# Mutating a minibinder against a small ubiquitin-related modifier

The target is the small ubiquitin-related modifier from an unclassified member of the Closterium peracerosum-strigosum-littorale complex.

Target sequence: MAEGKQAKVEAITLKVVAQDGTEVSFKVKPKTKFSKLFQAYSDRKGFKLDTMRFLYHGDRVLGDNTPAELGIEDNDHIEVMVEQLGGGRHSQQQYLVR

Starting binder sequence: MLEEIKEIREYYERQWNMVDDILLDRAGELSDRLFAKLTFIFDALEDIINALNEIEEELEAEQ

The two are predicted to dock like this:
Amino acid sequence: MAEGKQAKVEAITLKVVAQDGTEVSFKVKPKTKFSKLFQAYSDRKGFKLDTMRFLYHGDRVLGDNTPAELGIEDNDHIEVMVEQLGGGRHSQQQYLVR
Amino acid sequence: MLEEIKEIREYYERQWNMVDDILLDRAGELSDRLFAKLTFIFDALEDIINALNEIEEELEAEQ
């Protein structure tokens, strides 16, 4: 049995594909938690994290998942669905109006 | 020689990790152009590290 002394350093490309077909490509390590990727995407696009769902082959990807756990390969797609476009506000306190 | 090569690889791994952190943690602060430049640097660092790993494997097999 050959013993590997140091792990090979690999990153994979994940393409985050939005509903309108636009893509953003990210380099991620196989052990990087998806919460980091989701935050990076949110920061670049200006969407709030809680308005987005991320899917791999139709299955919800959770922030605690990693590419290695899901068997994700280089150049695979992650689909993102953004549900909140009009934004509701519920911050008014009307009972103290003077 | 092997130890010297390992020290070089470890240095580049540290830089590779730092660039990765910038790309992910500072994604919103980067223009598209800067993001592309740092992505290129990240890939280049990875290539250097992988080449050094191959050298180390060959040297270890000879010992």

All structures and outcomes described here are computed predictions, and none comes from an experiment.

## Round 1: N17Y

N17Y is predicted to be harmful relative to the starting design. It replaces a small polar amide in the binder's first helix with a bulky aromatic ring. Neither version settles into a reliable position on the target, so there are no trustworthy contacts to explain the difference. The starting sequence remains the working design.

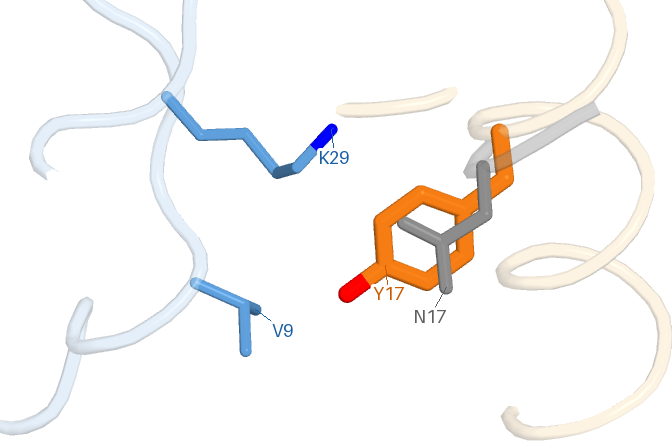
N17Y is shown near target Val9 and Lys29, with the old side chain in gray, the new one in orange and the target's residues in blue. The close-ups each come from a single predicted structure, whose polar contacts are dashed; the discussion ignores those that don't recur across predictions.

## Round 2: D25G

With D25G, the binder is predicted to bind more tightly. The mutation removes a negatively charged side chain from the first helix. The starting design offers no dependable pose for comparison, and the new Gly25 makes no lasting contact with the target, so the contacts leave the gain unexplained. Glycine usually destabilizes a helix, which makes this result hard to anticipate from chemistry alone. D25G enters the working design.

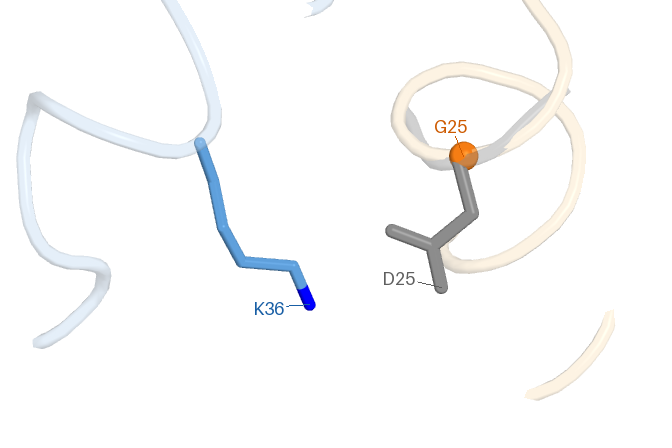
The site of D25G is shown with target Lys36.

## Round 3: E46H

E46H, in the second helix, is predicted to be helpful. The binder's Glu46 rests against target Val9 and Glu10 and hydrogen-bonds to the backbone of Ala11. His46 lies against all of these loop residues and makes its hydrogen bond to the backbone of Val9 instead.

The neighbors adjust too. Binder Trp16 comes to touch target Ala11, while binder Asp43 stops packing against Lys27 and binder Asn50 gives up its hydrogen bond to the Val9 backbone. Histidine may suit this spot because it offers a flat surface and a hydrogen-bonding group without putting a negative charge beside the target's Glu10. The mutation is carried forward.

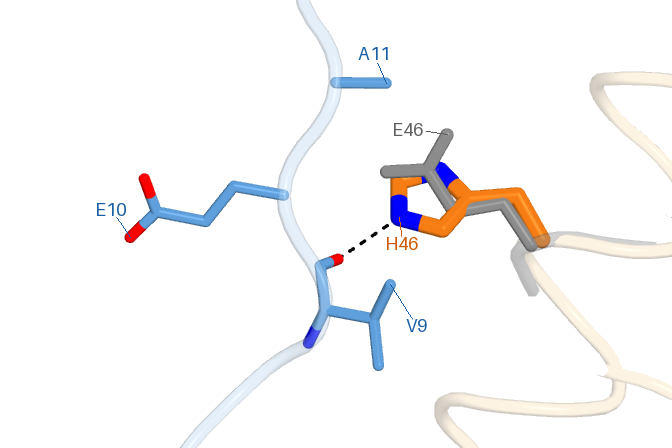
E46H is shown against target Val9, Glu10 and Ala11.

## Round 4: L23E

The L23E variant is predicted to bind much more weakly. Leu23, in the binder's first helix, only grazes target Ala40, and Glu23 has no consistent partner on the target. So faint a contact hardly accounts for so large a loss. One possibility is that the leucine helps hold the binder's helices together, a job for which a charged side chain is poorly suited. Leu23 stays.

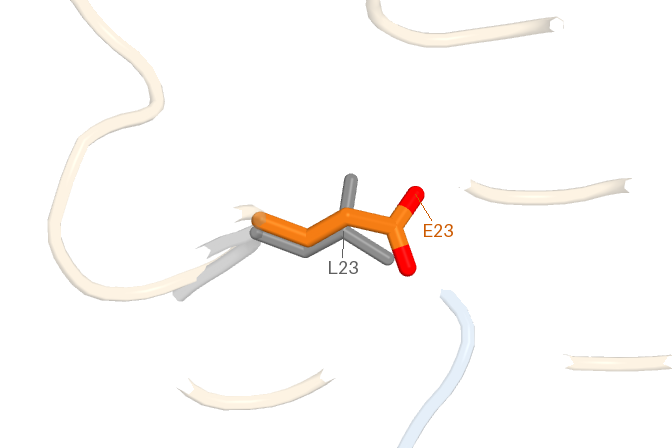
L23E is shown with no target residue close enough to be drawn.

## Round 5: D43N

D43N is predicted to be harmful. The binder's Asp43, in the second helix, forms a salt bridge with Lys27 on a target strand. Asn43 still touches that lysine and hydrogen-bonds to it, but the charge pairing is gone, and binder Thr39 loses its contact with Lys27 as well.

Aspartate and asparagine are nearly the same size and shape, so this is a fairly clean test of charge. It suggests that a neutral hydrogen bond is an incomplete substitute for the salt bridge. The working design keeps Asp43.

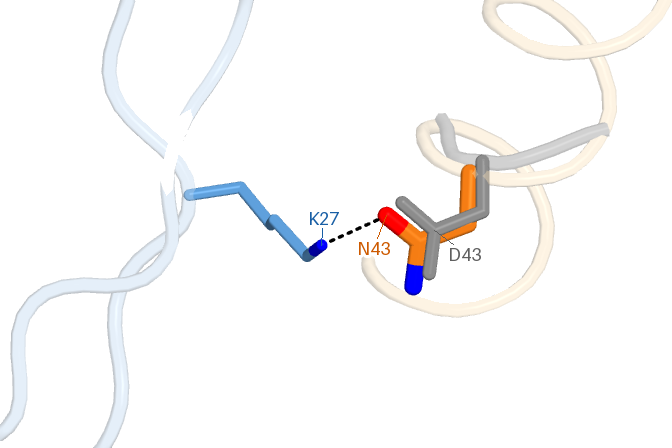
The binder's D43N mutation is shown beside target Lys27.

## Round 6: L24E

Weaker binding is predicted for L24E. Leu24, in the binder's first helix, leans on Lys36 of the target's helix. With glutamate there, the binder adopts a different pose, in which Glu24 touches target Lys31 and forms a salt bridge with it.

Lysine has a long hydrocarbon stem beneath its charged tip, so a leucine can be a good neighbor for it. The new salt bridge belongs to a different arrangement of the proteins and does not appear to repay what the move costs. The mutation is dropped.

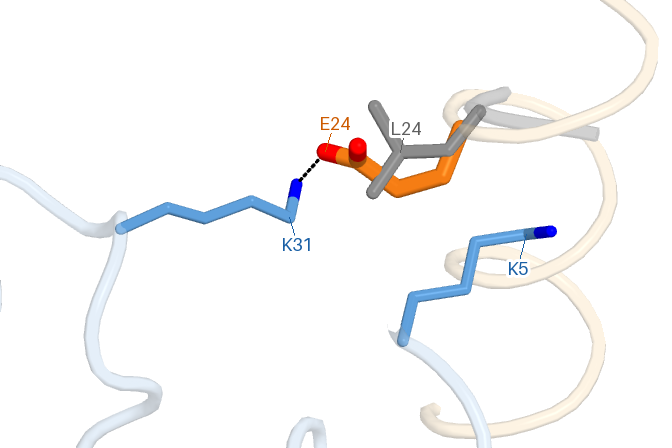
L24E is shown with target Lys5 and Lys31, with the old binder laid onto the new pose.

## Round 7: D20Y

D20Y is predicted to be very helpful. Asp20, in the binder's first helix, touches target Lys29 and forms a salt bridge with it. Tyr20 gives up that charge pair but packs against both Val28 and Lys29, and it hydrogen-bonds to the Lys29 backbone and to Thr32. Nearby, binder Trp16 trades its contact with target Ala11 for one with Glu10.

The likely advantage is that tyrosine can cover nonpolar surface with its ring while its hydroxyl reaches polar partners. An exposed salt bridge competes with water and may be worth less than this combination. D20Y joins D25G and E46H in the working design.

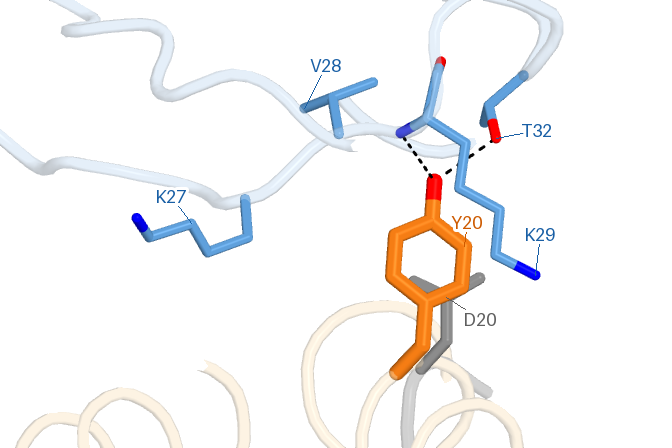
D20Y is shown among target Lys27, Val28, Lys29 and Thr32.

## Round 8: R9Y

R9Y is predicted to be harmless, with no clear benefit. Arg9, early in the binder's first helix, has no persistent contact with the target, whereas Tyr9 rests on target Lys8. Binder Asn53 also reaches that lysine, and binder Glu56 forms a salt bridge with it, but Leu24 loses touch with target Lys36.

The gains and the loss may cancel, or contacts with a lysine so near the target's N-terminus may simply be worth little. The working design is unchanged.

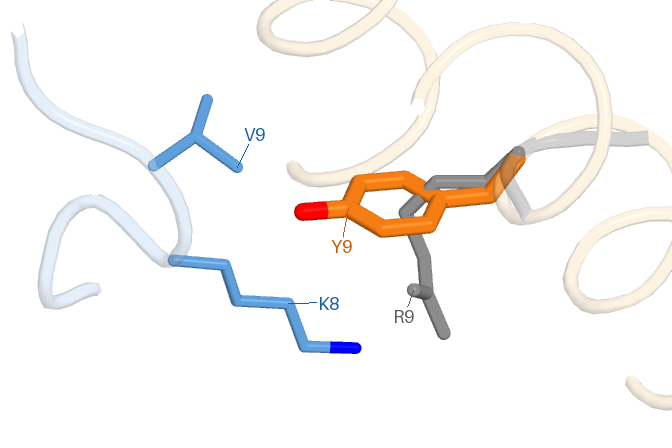
R9Y is shown next to target Lys8 and Val9.

## Round 9: W16Y

For W16Y, the prediction is much weaker binding. Trp16, in the binder's first helix, spans target Val9, Glu10 and Lys29. Tyr16 reaches only Val9, and the contact between binder Leu24 and target Lys36 disappears too.

Swapping one aromatic residue for another looks conservative, but tryptophan's fused rings present a broader face. That breadth seems necessary to bridge the target's N-terminal loop and the loop carrying Lys29. Trp16 is retained.

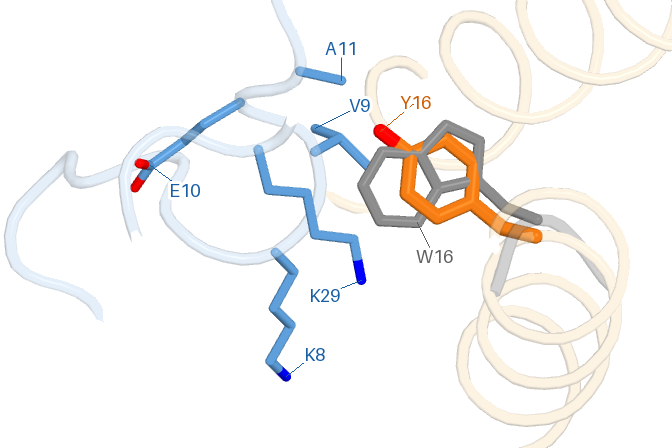
W16Y is shown with target Lys8, Val9, Glu10, Ala11 and Lys29.

## Round 10: F35D

F35D is predicted to be very harmful. Phe35, in the binder's second helix, packs against target Phe26 and Arg44. Asp35 still touches Arg44 and gains a salt bridge with it, but no longer meets Phe26. The backbones of binder Ala27 and Leu30 also lose their hydrogen bonds to Arg44, while binder Tyr20 picks up packing against Thr32.

The phenyl ring probably both covers a hydrophobic patch and holds the arginine where the binder's backbone can reach it. A complementary charge does not appear to replace either service, and the mutation is set aside.

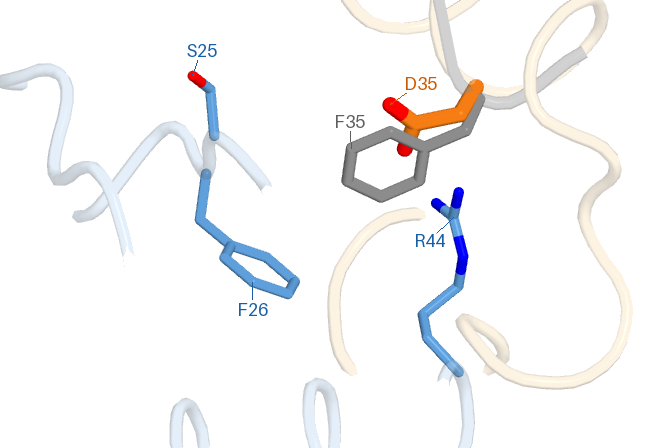
F35D is shown facing target Ser25, Phe26 and Arg44.

## Round 11: F42K

The binder is predicted to bind far more weakly with F42K. Phe42, in the second helix, sits against target Ala11 and Lys27. With lysine in its place, the binder no longer has a well-defined position on the target, so no new contacts can be described. A plausible reading is that the mutation both removes a broad nonpolar surface and brings a positive charge close to Lys27. Phe42 remains in the working design.

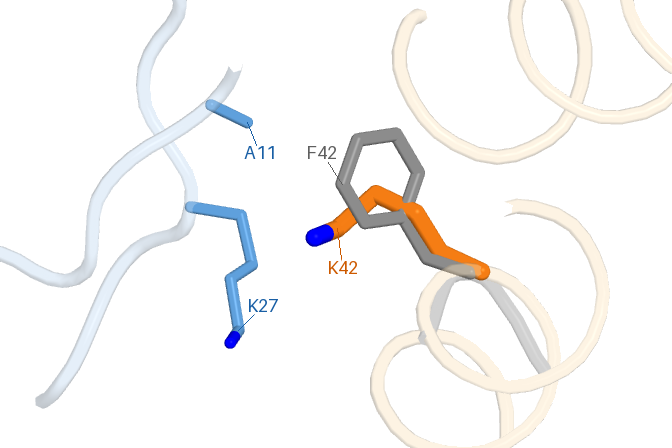
F42K is shown with target Ala11 and Lys27, with the variant laid onto the earlier design's pose.

## Round 12: M18R

M18R is predicted to be harmless. Neither methionine nor arginine at this position in the first helix engages the target in any sustained way. The side chain probably points away from the interface, where water can accommodate a new charge. With nothing gained, the mutation is not adopted.

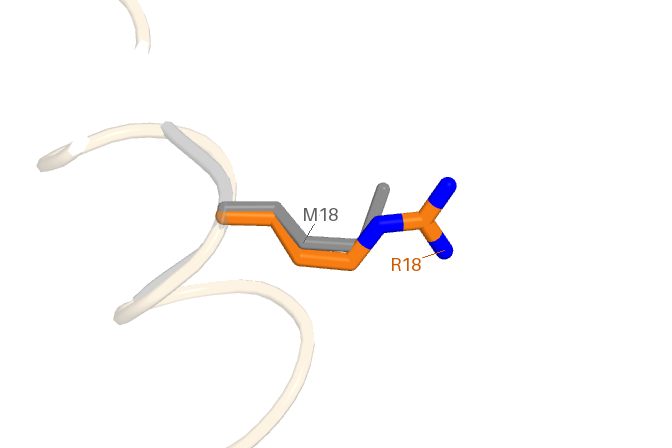
M18R is shown on its own, as no target residue lies near enough to be drawn.

## Round 13: N50D

Predicted binding stays about the same with N50D. Asn50, in the binder's second helix, has no regular target partner in the working design, and Asp50 finds none either. Farther along the binder, Glu57 gains a salt bridge with target Lys8. As in round 8, an added interaction with that lysine brings no clear advantage, and Asn50 is kept.

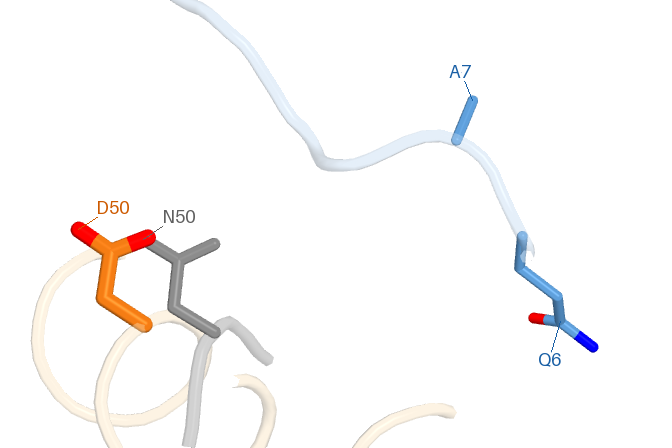
N50D is shown near target Gln6 and Ala7.

## Round 14: G25D

G25D, which restores the starting residue, is predicted to be harmless. Gly25 makes no stable contact, whereas Asp25 forms a salt bridge with target Lys36, yet the design fares about the same.

In round 2, removing this aspartate helps, but the binder has since acquired His46 and Tyr20. Those mutations may anchor it well enough that position 25 matters little. The value of a mutation can depend on the sequence around it. The working design retains Gly25.

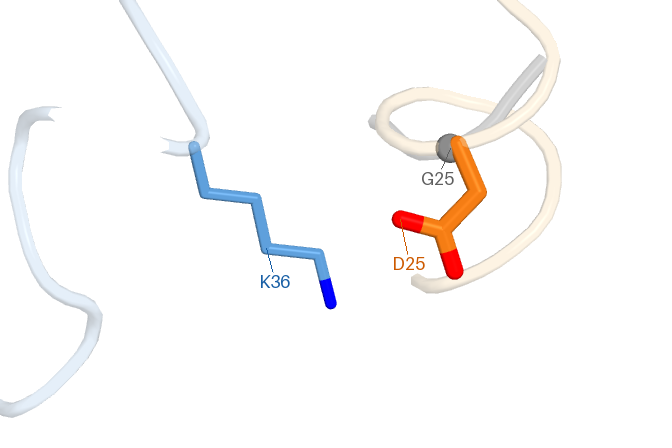
G25D is shown opposite target Lys36.

## Round 15: D32K

Little change in binding is predicted for D32K. Asp32, near the beginning of the binder's second helix, forms a salt bridge with target Arg44, while Lys32 merely brushes the arginine. Even reversing the charge is tolerated, perhaps because the flexible lysine can turn toward water. This salt bridge appears more dispensable than the one tested in round 5. Asp32 stays, since the mutation offers no improvement.

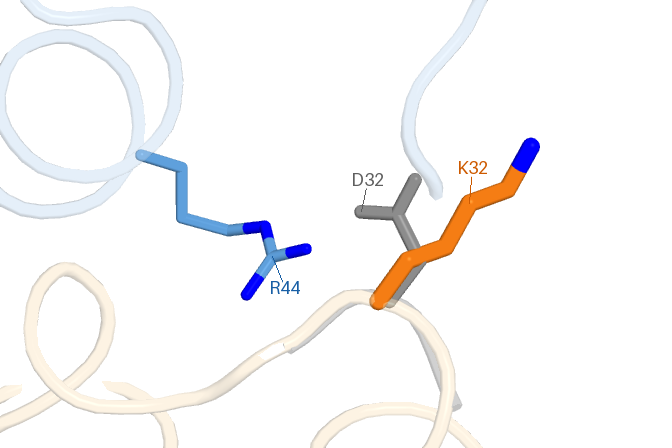
D32K is shown alongside target Arg44.

## Round 16: L30V

L30V is predicted to be very harmful. Leu30 lies in the loop joining the binder's helices, and its backbone hydrogen-bonds to target Arg44. The valine variant has no reliable pose on the target.

Valine has the same backbone groups, so the effect is presumably indirect. Its shorter side chain branches closer to the backbone and may change the loop's shape or its packing against the helices. The working design keeps Leu30.

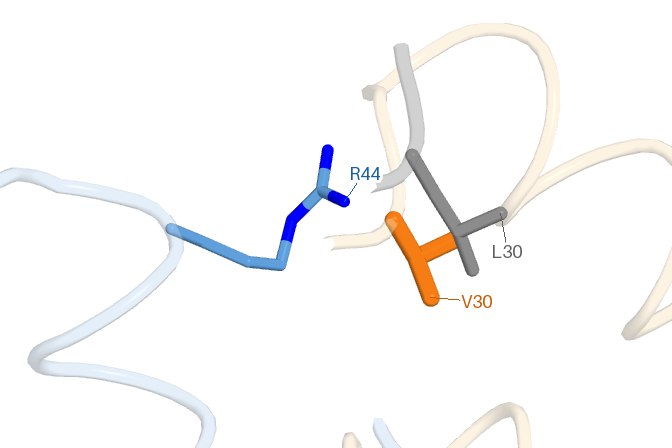
L30V is shown with target Arg44, with the variant laid onto the earlier design's pose.

## Round 17: G28W

With G28W, the binder is predicted to bind much more weakly. Gly28, at the end of the first helix, makes only glancing contact with the target's Asp43 and Arg44. Trp28 packs against target Asp43, and binder Glu57 gains a salt bridge with Lys8, but the backbone of binder Ala27 loses its hydrogen bond to Arg44.

Glycine allows close approach and backbone angles that other residues resist. Tryptophan may crowd this turn or distort it, at a cost greater than its new contact is worth. The mutation is discarded.

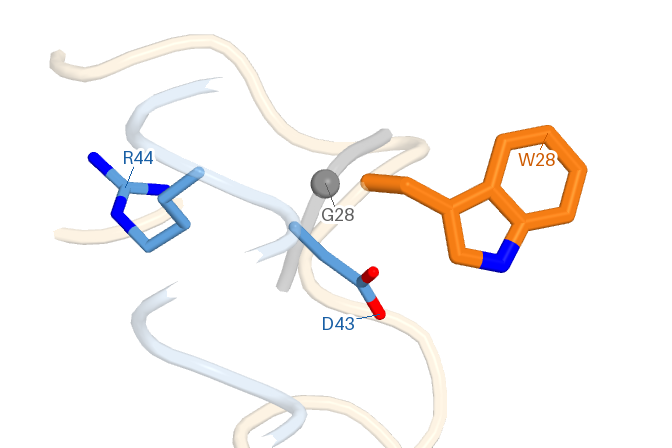
G28W is shown against the target's Asp43 and Arg44.

## The final design

The best design carries D20Y, D25G and E46H. It is predicted to bind much more tightly than the starting design, and it has a confidently modelled interface.

Final binder sequence: MLEEIKEIREYYERQWNMVYDILLGRAGELSDRLFAKLTFIFDALHDIINALNEIEEELEAEQ

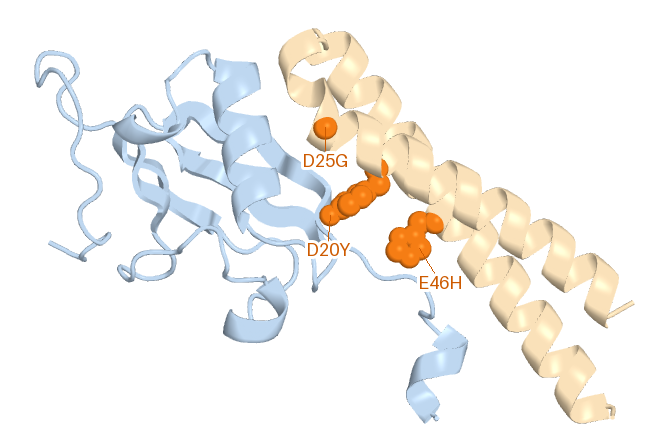
The whole final complex is shown with the target in pale blue, the binder in pale orange and the side chains that differ from the start as orange spheres.

## What this target wants from a binder

The predictions favor ring-shaped side chains laid across the target's loops and strand. Binder position 16 prefers a broad tryptophan spanning target Val9, Glu10 and Lys29. Position 20 suits a tyrosine that combines packing with hydrogen bonds around Val28, Lys29 and Thr32. Histidine does better than glutamate at position 46, beside Val9 and Glu10. Phenylalanines at 35 and 42 cover target Phe26 and Arg44, and Ala11 and Lys27, respectively. Binder Glu13 and Ile49 add packing on Val9, and Asn17 hydrogen-bonds to Lys29, though their contributions are not tested in this pose.

Near the target's helix, the predictions favor leucines at binder positions 23, 24 and 30 and glycine at 28. These probably help shape and place the turn where the backbones of Ala27 and Leu30 meet target Arg44.

Charge is favored selectively. An aspartate at binder position 43, facing target Lys27, is worth keeping, whereas salt bridges to Lys8, or from positions 25 and 32, make little predicted difference. The changes to avoid are putting a charge in place of the leucines at 23 and 24 or the phenylalanines at 35 and 42, shrinking Trp16, and altering the turn with bulk at 28 or a valine at 30.